# A nanobody interface with aryl-sulfate sulfotransferase

The target is aryl-sulfate sulfotransferase from Micavibrio sp., possibly a single domain of it.

Target sequence: MIKRSVNIQGHATSITLEEEFWHILKAISKKTKRPIRQIVAELDEKKAPEDNLSSAIRVFVLKSVQDGSLD

Starting nanobody, numbered sequentially along the chain: QVQLVESGGGSVQPGGSLRLSCVVSGYNISNAINGWFRQVPGKGLEWVSGIVSSLGVTYYADSVKGRFTISQDNAKNTVYLQMNSLKPEDTAMYYCAAYVLDLRTGKIYDYWGKGTQVTVSS

Structure prediction before any mutation:
């Protein structure tokens, strides 16, 4: 588990993810030319208010891996 | 139902090599996050290596980088860990593991094998 701060709309937000998920999120960011902060901000905006941001990121990563839709 | 079955563990002298295999049934490894973990008795579980073949990426813990190689054979639904230049500190129970999203329920599952013992000693 790795804890990192990501700036979302002027706020530092702490996110804790497994090391594998961080590596894959970085790979998605590189392939899509979207900064991690942009990906995370979009997920944070779309999630239900009661949902955990780290969980939304995990789902996004796995969906991308399983769908092959990173292009 | 999902099963992960490890094999290839054993005893080897320092500097030796072993190749671990993990035969998977119940999901397609080409669409998952697959990896290896290890545990020394009395210590926590340590991540060793991961592979995501759909992205063409592999990852390694610093302690094994340059010595271990993860790979997979999608036709055999099998994940491998080639372990070279083994050291006594690599002695552990090695577990094959995966993360899979169930698209139907939206739930993430982690699946684990029962482990295979690797012992490195003189």
């Amino acid at each position: 588990m790795i804890k990192r701060s990501v700036n979302i709309q002027g706020h530092a937000t702490s996110i804790t993810l497994e090391e594998e998920f961080w590596h894959i999120l970085k790979a998605i960011s590189k392939k899509t030319k979207r900064p991690i902060r942009q990906i995370v901000a979009e997920l944070d905006e779309k999630k239900a208010p009661e949902d955990n941001l780290s969980s939304a990121i995990r789902v996004f990563v796995l969906k991308s891996v399983q769908d092959g839709s990173l292009d | 139902q999902v099963q992960l079955v490890e094999s290839g563990g054993g005893s080897v002298q320092p500097g030796g090599s072993l190749r671990l295999s993990c035969v998977v049934s119940g999901y397609n490894i080409s669409n998952a996050i697959n990896g290896w973990f290890r545990q020394v008795p009395g210590k926590g579980l340590e991540w060793v290596s991961g592979i995501v073949s759909s992205l063409g990426v592999t990852y390694y813990a610093d302690s094994v980088k340059g010595r271990f190689t993860i790979s997979q054979d999608n036709a055999k639904n099998t994940v491998y860990l080639q372990m070279n230049s083994l050291k006594p500190e690599d002695t552990a129970m090695y577990y094959c593991a995966a993360y899979v999203l169930d698209l139907r329920t939206g739930k993430i599952y982690d699946y684990w094998g029962k482990g295979t013992q690797v012992t490195v000693s003189s």

All structures and outcomes here are computed predictions, and none comes from a laboratory measurement.

## The CDR loops and the target's helices

Round 1 mutates I to L at position 33, in the binder's CDR1, and is classified as neutral for predicted affinity. I33 packs against the target's E20, F21, I24 and L62, and leucine keeps all but L62. This largely nonpolar patch seems to accept either isomer. The starting design remains the running best.

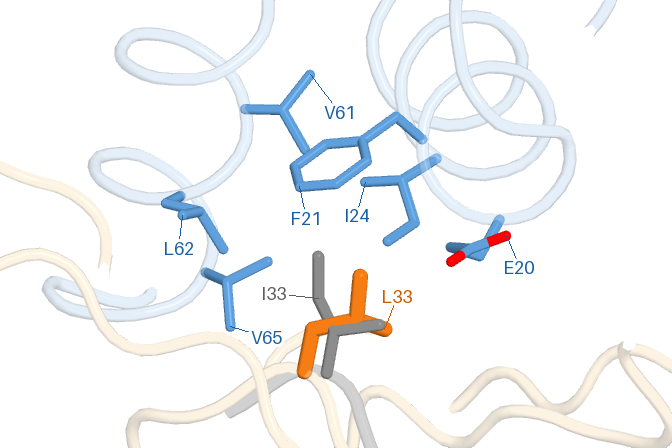
I to L at position 33 near the target's F21, I24 and L62, with the old side chain gray, the new one orange and target residues blue. Each close-up shows one of several predicted models, with close polar atoms joined by dashes; some don't hold up in repeat predictions, and the text doesn't count them.

After round 2, L to E at position 55 in CDR2, the binder is predicted to bind more loosely. L55 lies against the target's K31 and L70, whereas the variant cannot be placed with confidence. Glutamate might have paired with the lysine, but nonpolar contact appears to matter more here, and leucine stays.

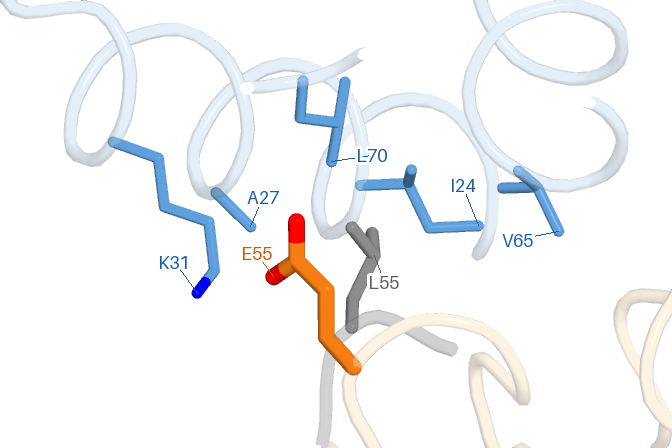
L to E at position 55, overlaid on the earlier design's pose, near the target's K31 and L70.

Round 3 combines Y to R at position 99 with L to R at position 101, both in CDR3, and is expected to impair binding. Y99 covers the target's F21 and L62. L101 rests on the target's V59, L62 and K63, with a backbone hydrogen bond to Q66. The variant has no reliable pose and is dropped. Burying charge against this hydrophobic surface is plausibly costly, though neither arginine can be blamed individually.

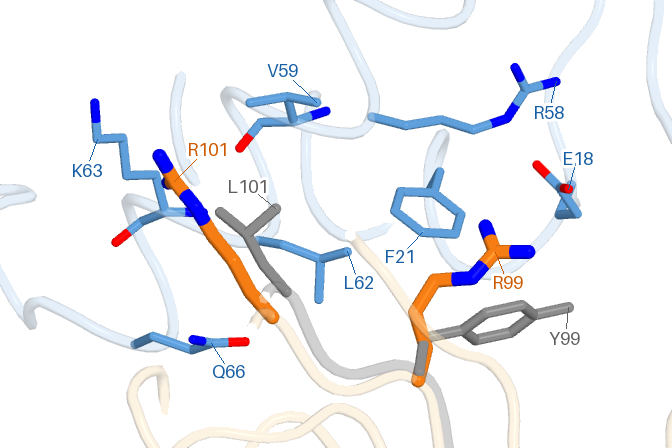
Y to R at position 99 and L to R at position 101, overlaid on the earlier pose, near the target's F21, V59 and L62.

The round 4 variant, with S to I at position 54 in CDR2 and L to S at position 103 in CDR3, binds less strongly than the running best in the prediction. S54 hydrogen-bonds to the backbone of the target's V65, while L103 only grazes its K63, Q66 and D67. Isoleucine has no hydroxyl to offer, which may matter, but the variant's placement is uncertain and the mutations are not separated. Neither is kept.

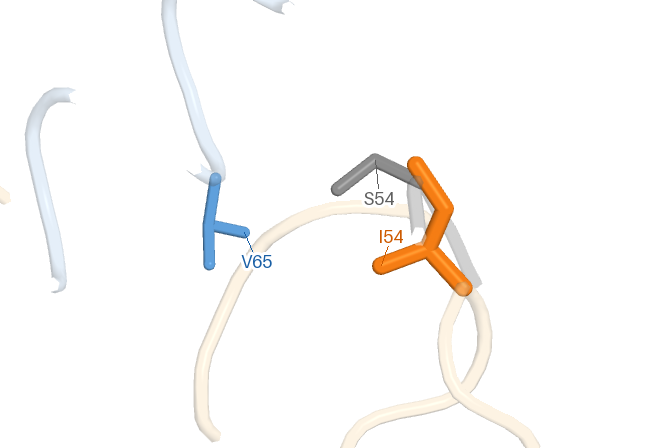
S to I at position 54, beside the target's V65.

Round 5, V to D at position 57 in CDR2, is classified as enhancing predicted affinity. Valine has no stable contact with the target, whereas aspartate forms a salt bridge with the target's K31. The binder's I33 also reaches the target's V65. An idle side chain thus acquires a partner of opposite charge, a plausible source of the gain, and D57 enters the running best.

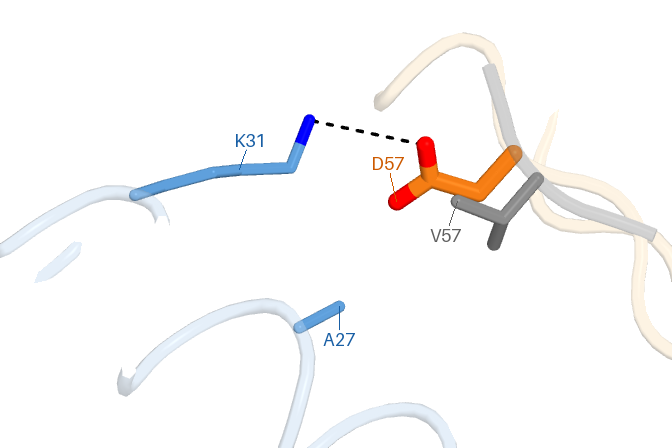
V to D at position 57, with the target's A27 and K31.

After round 6, L to K at position 101, modelled binding is far looser. No dependable pose replaces the one in which leucine packs on the target's V59, L62 and K63. Unlike round 3, this mutation isolates the position. Lysine brings a positive charge to a hydrophobic patch flanked by the target's own K63, which suggests why leucine suits the site. L101 stays.

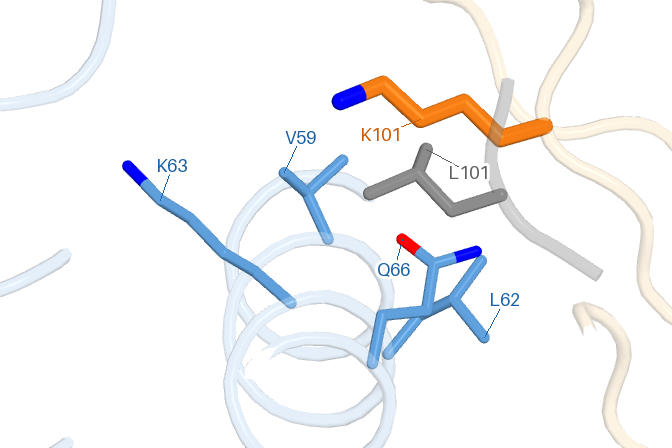
L to K at position 101, with the target's V59, L62, K63 and Q66.

Round 7 brings V to Y at position 52 and Y to S at position 59 in CDR2, with V to L at position 100 in CDR3, and is predicted to impair binding. V52 contacts the target's I24 and V65, Y59 covers its H23, I24 and A27, and V100 merely brushes its L62 and Q66. Tyrosine may be too bulky for position 52, but without a trustworthy pose the cause remains open. The set is discarded.

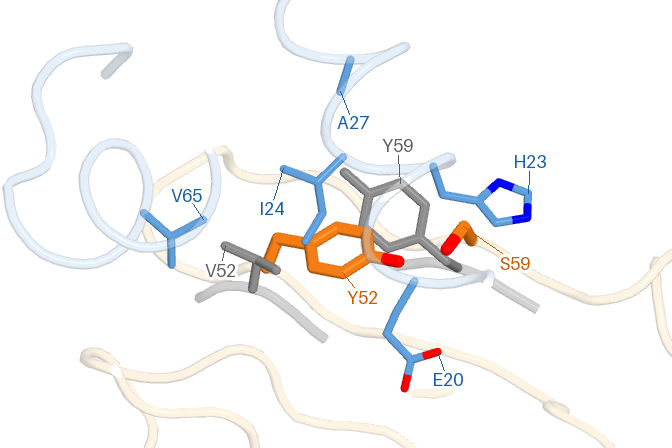
V to Y at position 52 and Y to S at position 59, near the target's H23, I24 and V65.

## Polar edges and the hydrophobic centre

The round 8 variant, L to R at position 103, is computed to bind about as strongly as the running best. Leucine makes only glancing contact with the target's K63 and Q66. Arginine packs on both, hydrogen-bonds to Q66 and forms a salt bridge with D67. Meanwhile the binder's N31 loses its contact with the target's Q66, perhaps offsetting these additions. The mutation is not adopted in this round.

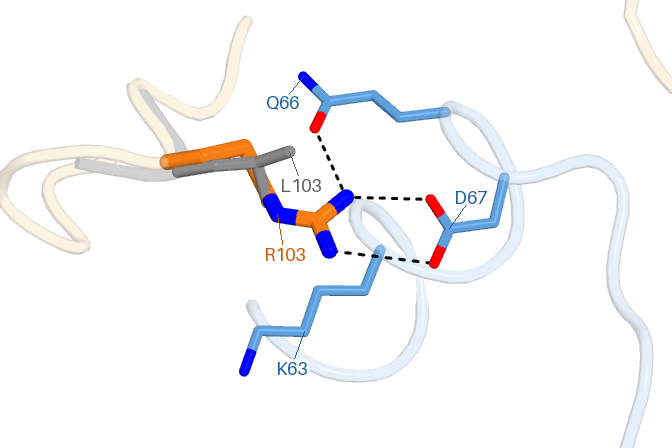
L to R at position 103, with the target's K63, Q66 and D67.

Round 9 pairs N to K at position 31 in CDR1 with L to R at position 103, and is classified as enhancing predicted affinity. R103 makes the same contacts as in round 8, but the binder's new K31 preserves the packing on the target's Q66, although I33 lets go of the target's V65. Lysine is the only difference from round 8, so it appears helpful alongside R103, possibly because its longer chain still reaches Q66. Both mutations join the running best.

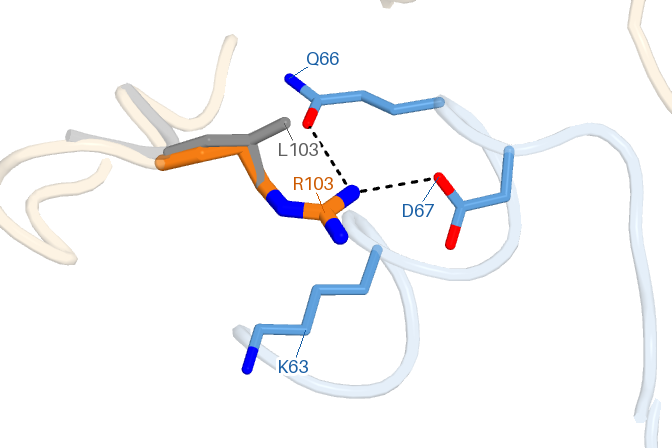
L to R at position 103, beside the target's Q66 and D67.

After round 10, I to L at position 33 with V to A at position 52, the binder is expected to bind much as before. L33 keeps the target's I24 and L62 but gives up E20 and F21, and the smaller A52 keeps V65 but loses I24. Elsewhere, the binder's L55 gains the target's V65, and Y99 hydrogen-bonds to the target's E20. Losses and gains seem to balance, and the running best is unchanged.

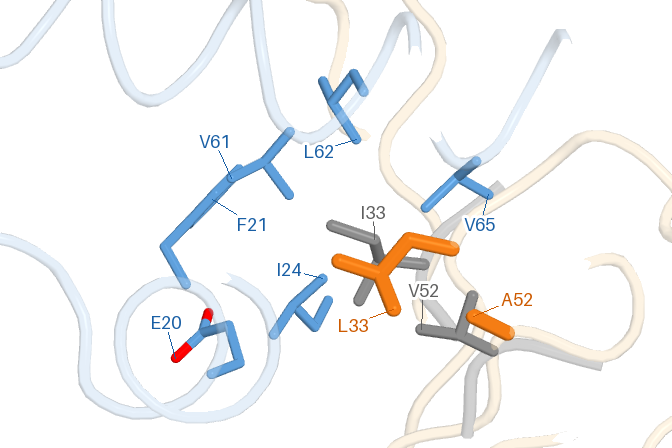
I to L at position 33 and V to A at position 52, near the target's I24, L62 and V65.

Round 11 makes R to L at position 103, G to Y at position 106 and K to E at position 107, all in CDR3, and is predicted to impair binding. Leucine forfeits the hydrogen bond to the target's Q66 and the salt bridge with D67. Y106 packs on the target's V59, which glycine hardly reaches, while position 107 has no steady contact either way. The binder's Y99 gains a hydrogen bond to the target's E20 as I33 loses that residue. Removing arginine may contribute to the decline, but it is not isolated. The variant is set aside.

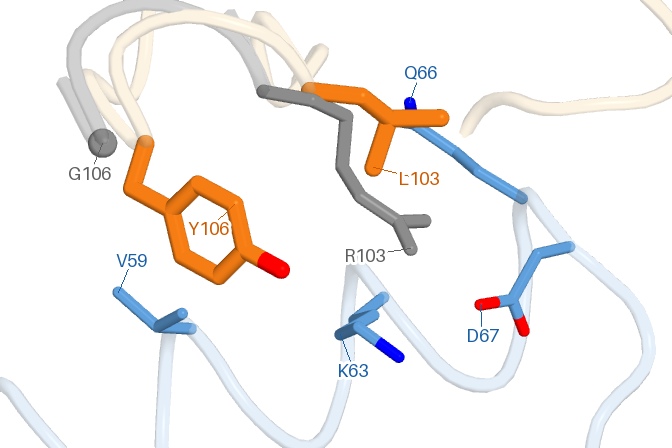
R to L at position 103 and G to Y at position 106, with the target's V59, Q66 and D67.

The round 12 variant, with I to L at position 33, V to T at position 100 and L to E at position 101, binds far less strongly in the prediction. It has no credible pose and is dropped. Leucine at 33 is tolerated in earlier rounds, and V100 only skims the target's L62. Suspicion therefore falls on E101, which puts a charge where leucine covers the target's V59, L62, K63 and Q66, an inference consistent with round 6.

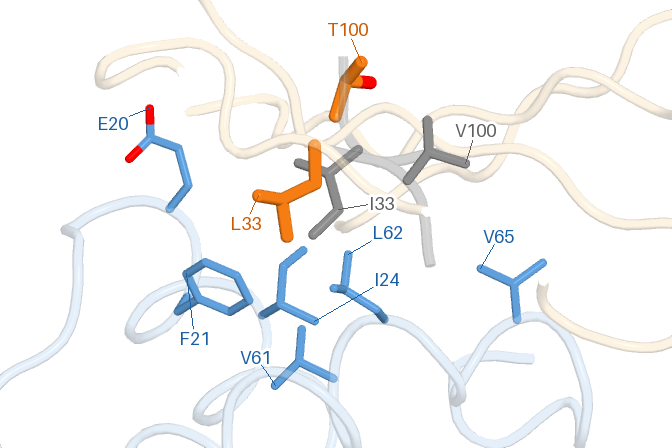
I to L at position 33 and V to T at position 100, near the target's F21, I24 and L62.

## CDR2 and its neighbours

Round 13, S to R at position 54, is classified as reducing predicted affinity. Arginine trades the hydrogen bond to the target's V65 backbone for a salt bridge with D71, which the binder's L55 now also touches. The target's K31 loses its salt bridge with D57 and its hydrogen bond to the L55 backbone, and the binder's K31 leaves the target's Q66. The new ion pair seems to come at the expense of surrounding contacts, so serine stays.

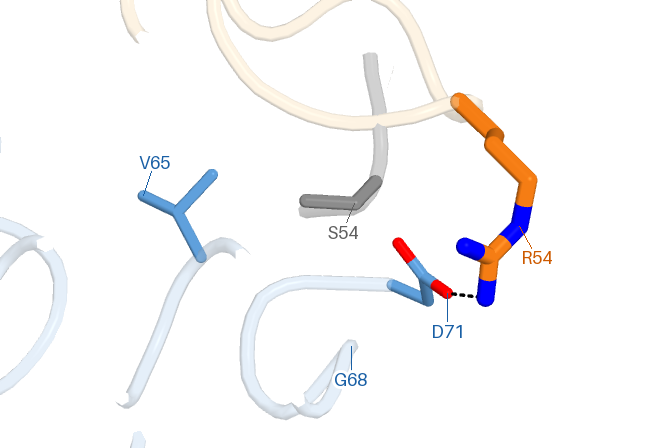
S to R at position 54, with the target's V65, G68 and D71.

After round 14, which combines I to L at position 33, V to A at position 52 and Y to S at position 59, the binder is predicted to bind more tightly. L33 releases the target's F21, while A52 and S59 both release I24, keeping V65 and H23 respectively. The binder's D57 moves onto the target's I24 and gives up its salt bridge. As in round 10, L55 gains the target's V65 and Y99 hydrogen-bonds to its E20.

Only S59 distinguishes this variant from round 10, so serine helps in this setting, although it is also part of the weaker round 7 variant. Smaller side chains may let CDR2 settle more comfortably, but the contacts do not establish this. All three mutations are carried forward.

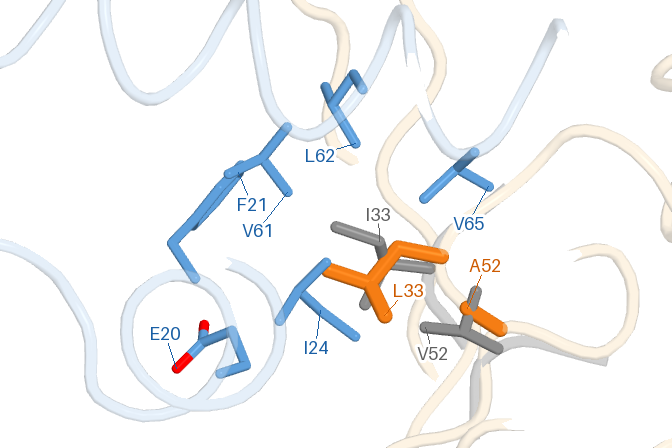
I to L at position 33 and V to A at position 52, with the target's E20, I24, L62 and V65.

Round 15 joins D to E at position 57, V to D at position 100 and R to L at position 103, and is expected to impair binding severely. In the running best, D57 lies on the target's I24, V100 is at the fringe of its L62, and R103 bonds to its Q66 and D67. The variant's pose is unresolved. Losing the arginine and adding charge near L62 are both possible causes, and none of the mutations is kept.

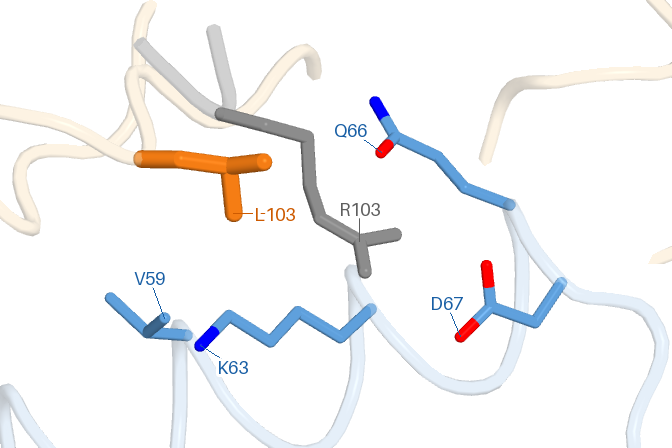
R to L at position 103, overlaid on the earlier pose, near the target's K63, Q66 and D67.

The round 16 variant, S to G at position 53 in CDR2, matches the running best in modelled binding. Serine has no lasting target contact, and glycine only brushes the target's V65. The binder's K31 gains a hydrogen bond to the target's Q66 backbone, and L33 and A52 regain the target's F21 and I24 respectively. However, S54 loses its hydrogen bond and D57 its packing. Glycine's flexibility may simply redistribute contacts, and S53 is retained.

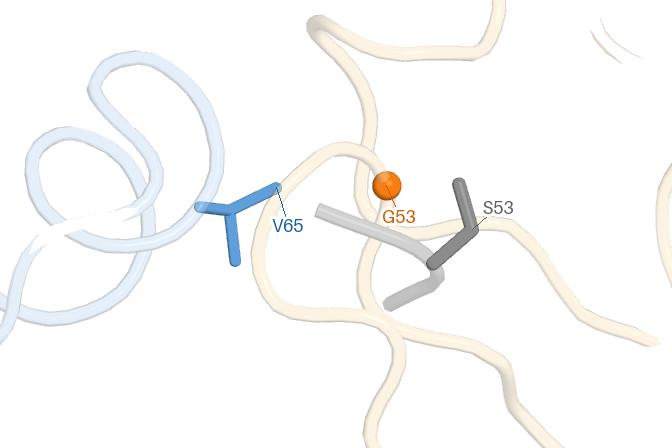
S to G at position 53, beside the target's V65.

Round 17 reverts L to I at position 33, S to Y at position 59 and R to L at position 103, and is classified as greatly reducing predicted affinity. I33 adds the target's F21 and V65, Y59 adds its I24 and A27, and D57 exchanges I24 for the salt bridge with the target's K31. L103, however, loses the polar bonds to the target's Q66 and D67. Broader packing does not ensure a better design, and the contacts alone do not explain so large a drop. The reversions are rejected.

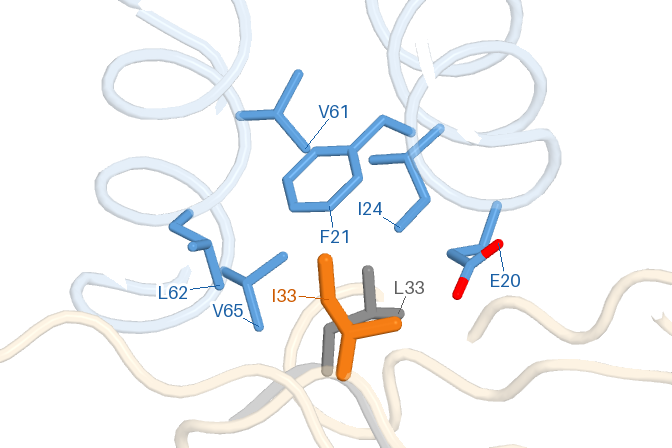
L to I at position 33, with the target's F21, I24, L62 and V65.

After round 18, L to Y at position 55, the binder is predicted to bind more loosely. Leucine fits against the target's S64, V65, G68 and L70. Tyrosine keeps S64 and V65 but turns toward the target's I28 and K31, making a backbone hydrogen bond to the latter. L33 and A52 also regain the target's F21 and I24. With round 2, this suggests that the site favors an aliphatic side chain that meets L70, and leucine stays.

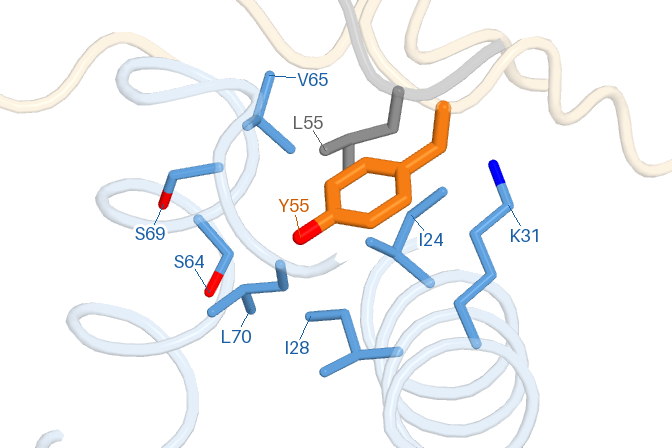
L to Y at position 55, near the target's I28, K31, V65 and L70.

Round 19, D to E at position 57, makes no appreciable difference to predicted binding. Aspartate lies on the target's I24, while the longer glutamate reaches its A27 and K31 and restores the salt bridge. Either acid appears acceptable, so this mutation alone is unlikely to explain round 15. D57 is retained.

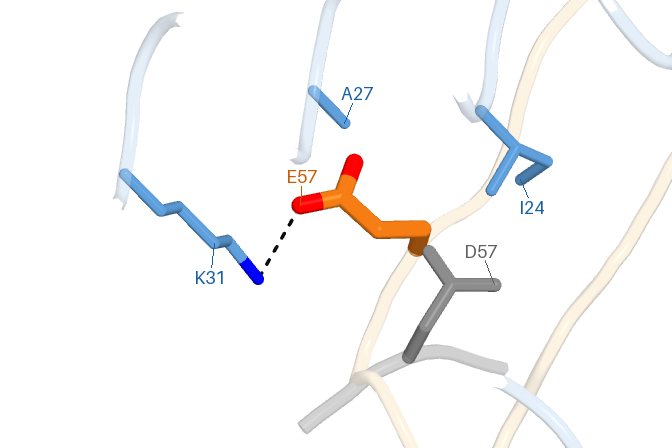
D to E at position 57, with the target's I24, A27 and K31.

## What the target asks of a binder

The best design overall comes from round 14 and differs from the start by K31, L33, A52, D57, S59 and R103. Its predicted binding is far better than that of the starting design, with moderate confidence in the modelled interface.

Final sequence: QVQLVESGGGSVQPGGSLRLSCVVSGYNISKALNGWFRQVPGKGLEWVSGIASSLGDTSYADSVKGRFTISQDNAKNTVYLQMNSLKPEDTAMYYCAAYVLDRRTGKIYDYWGKGTQVTVSS

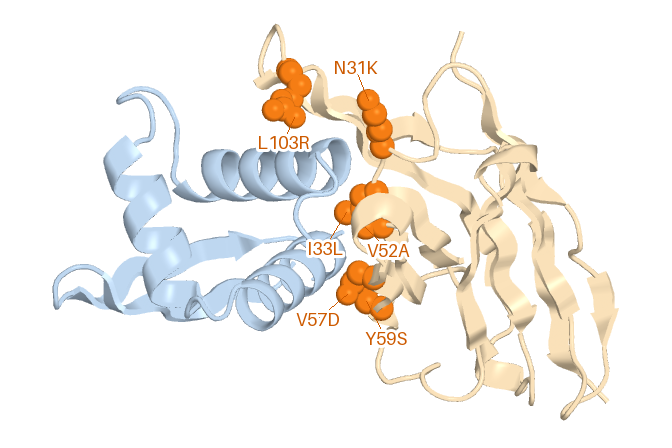
The final complex, with the target pale blue, the binder pale orange and side chains that differ from the start as orange spheres.

The predictions favor a hydrophobic centre, with the binder's L33, Y99, L101 and I108 covering the target's F21, I24, V59 and L62. Leucine at 101 has the clearest support, while position 33 accepts leucine or isoleucine. The framework's F37 and W47 pack around the target's E20, though they and I108 remain untested.

In CDR2, the predictions favor serine at binder position 54 for the target's V65 backbone, leucine at 55 toward its L70, and an acid at 57, whose salt bridge is not essential. Serine at 59 helps in the company of L33 and A52. At the polar edge, the binder's K31 and R103 are favored together, both meeting the target's Q66 while arginine pairs with D67.

The predictions disfavor charge at binder position 101, arginine at 54, and glutamate or tyrosine at 55. They favor an added salt bridge or a larger side chain only with caution, since either can come at the cost of neighbouring contacts.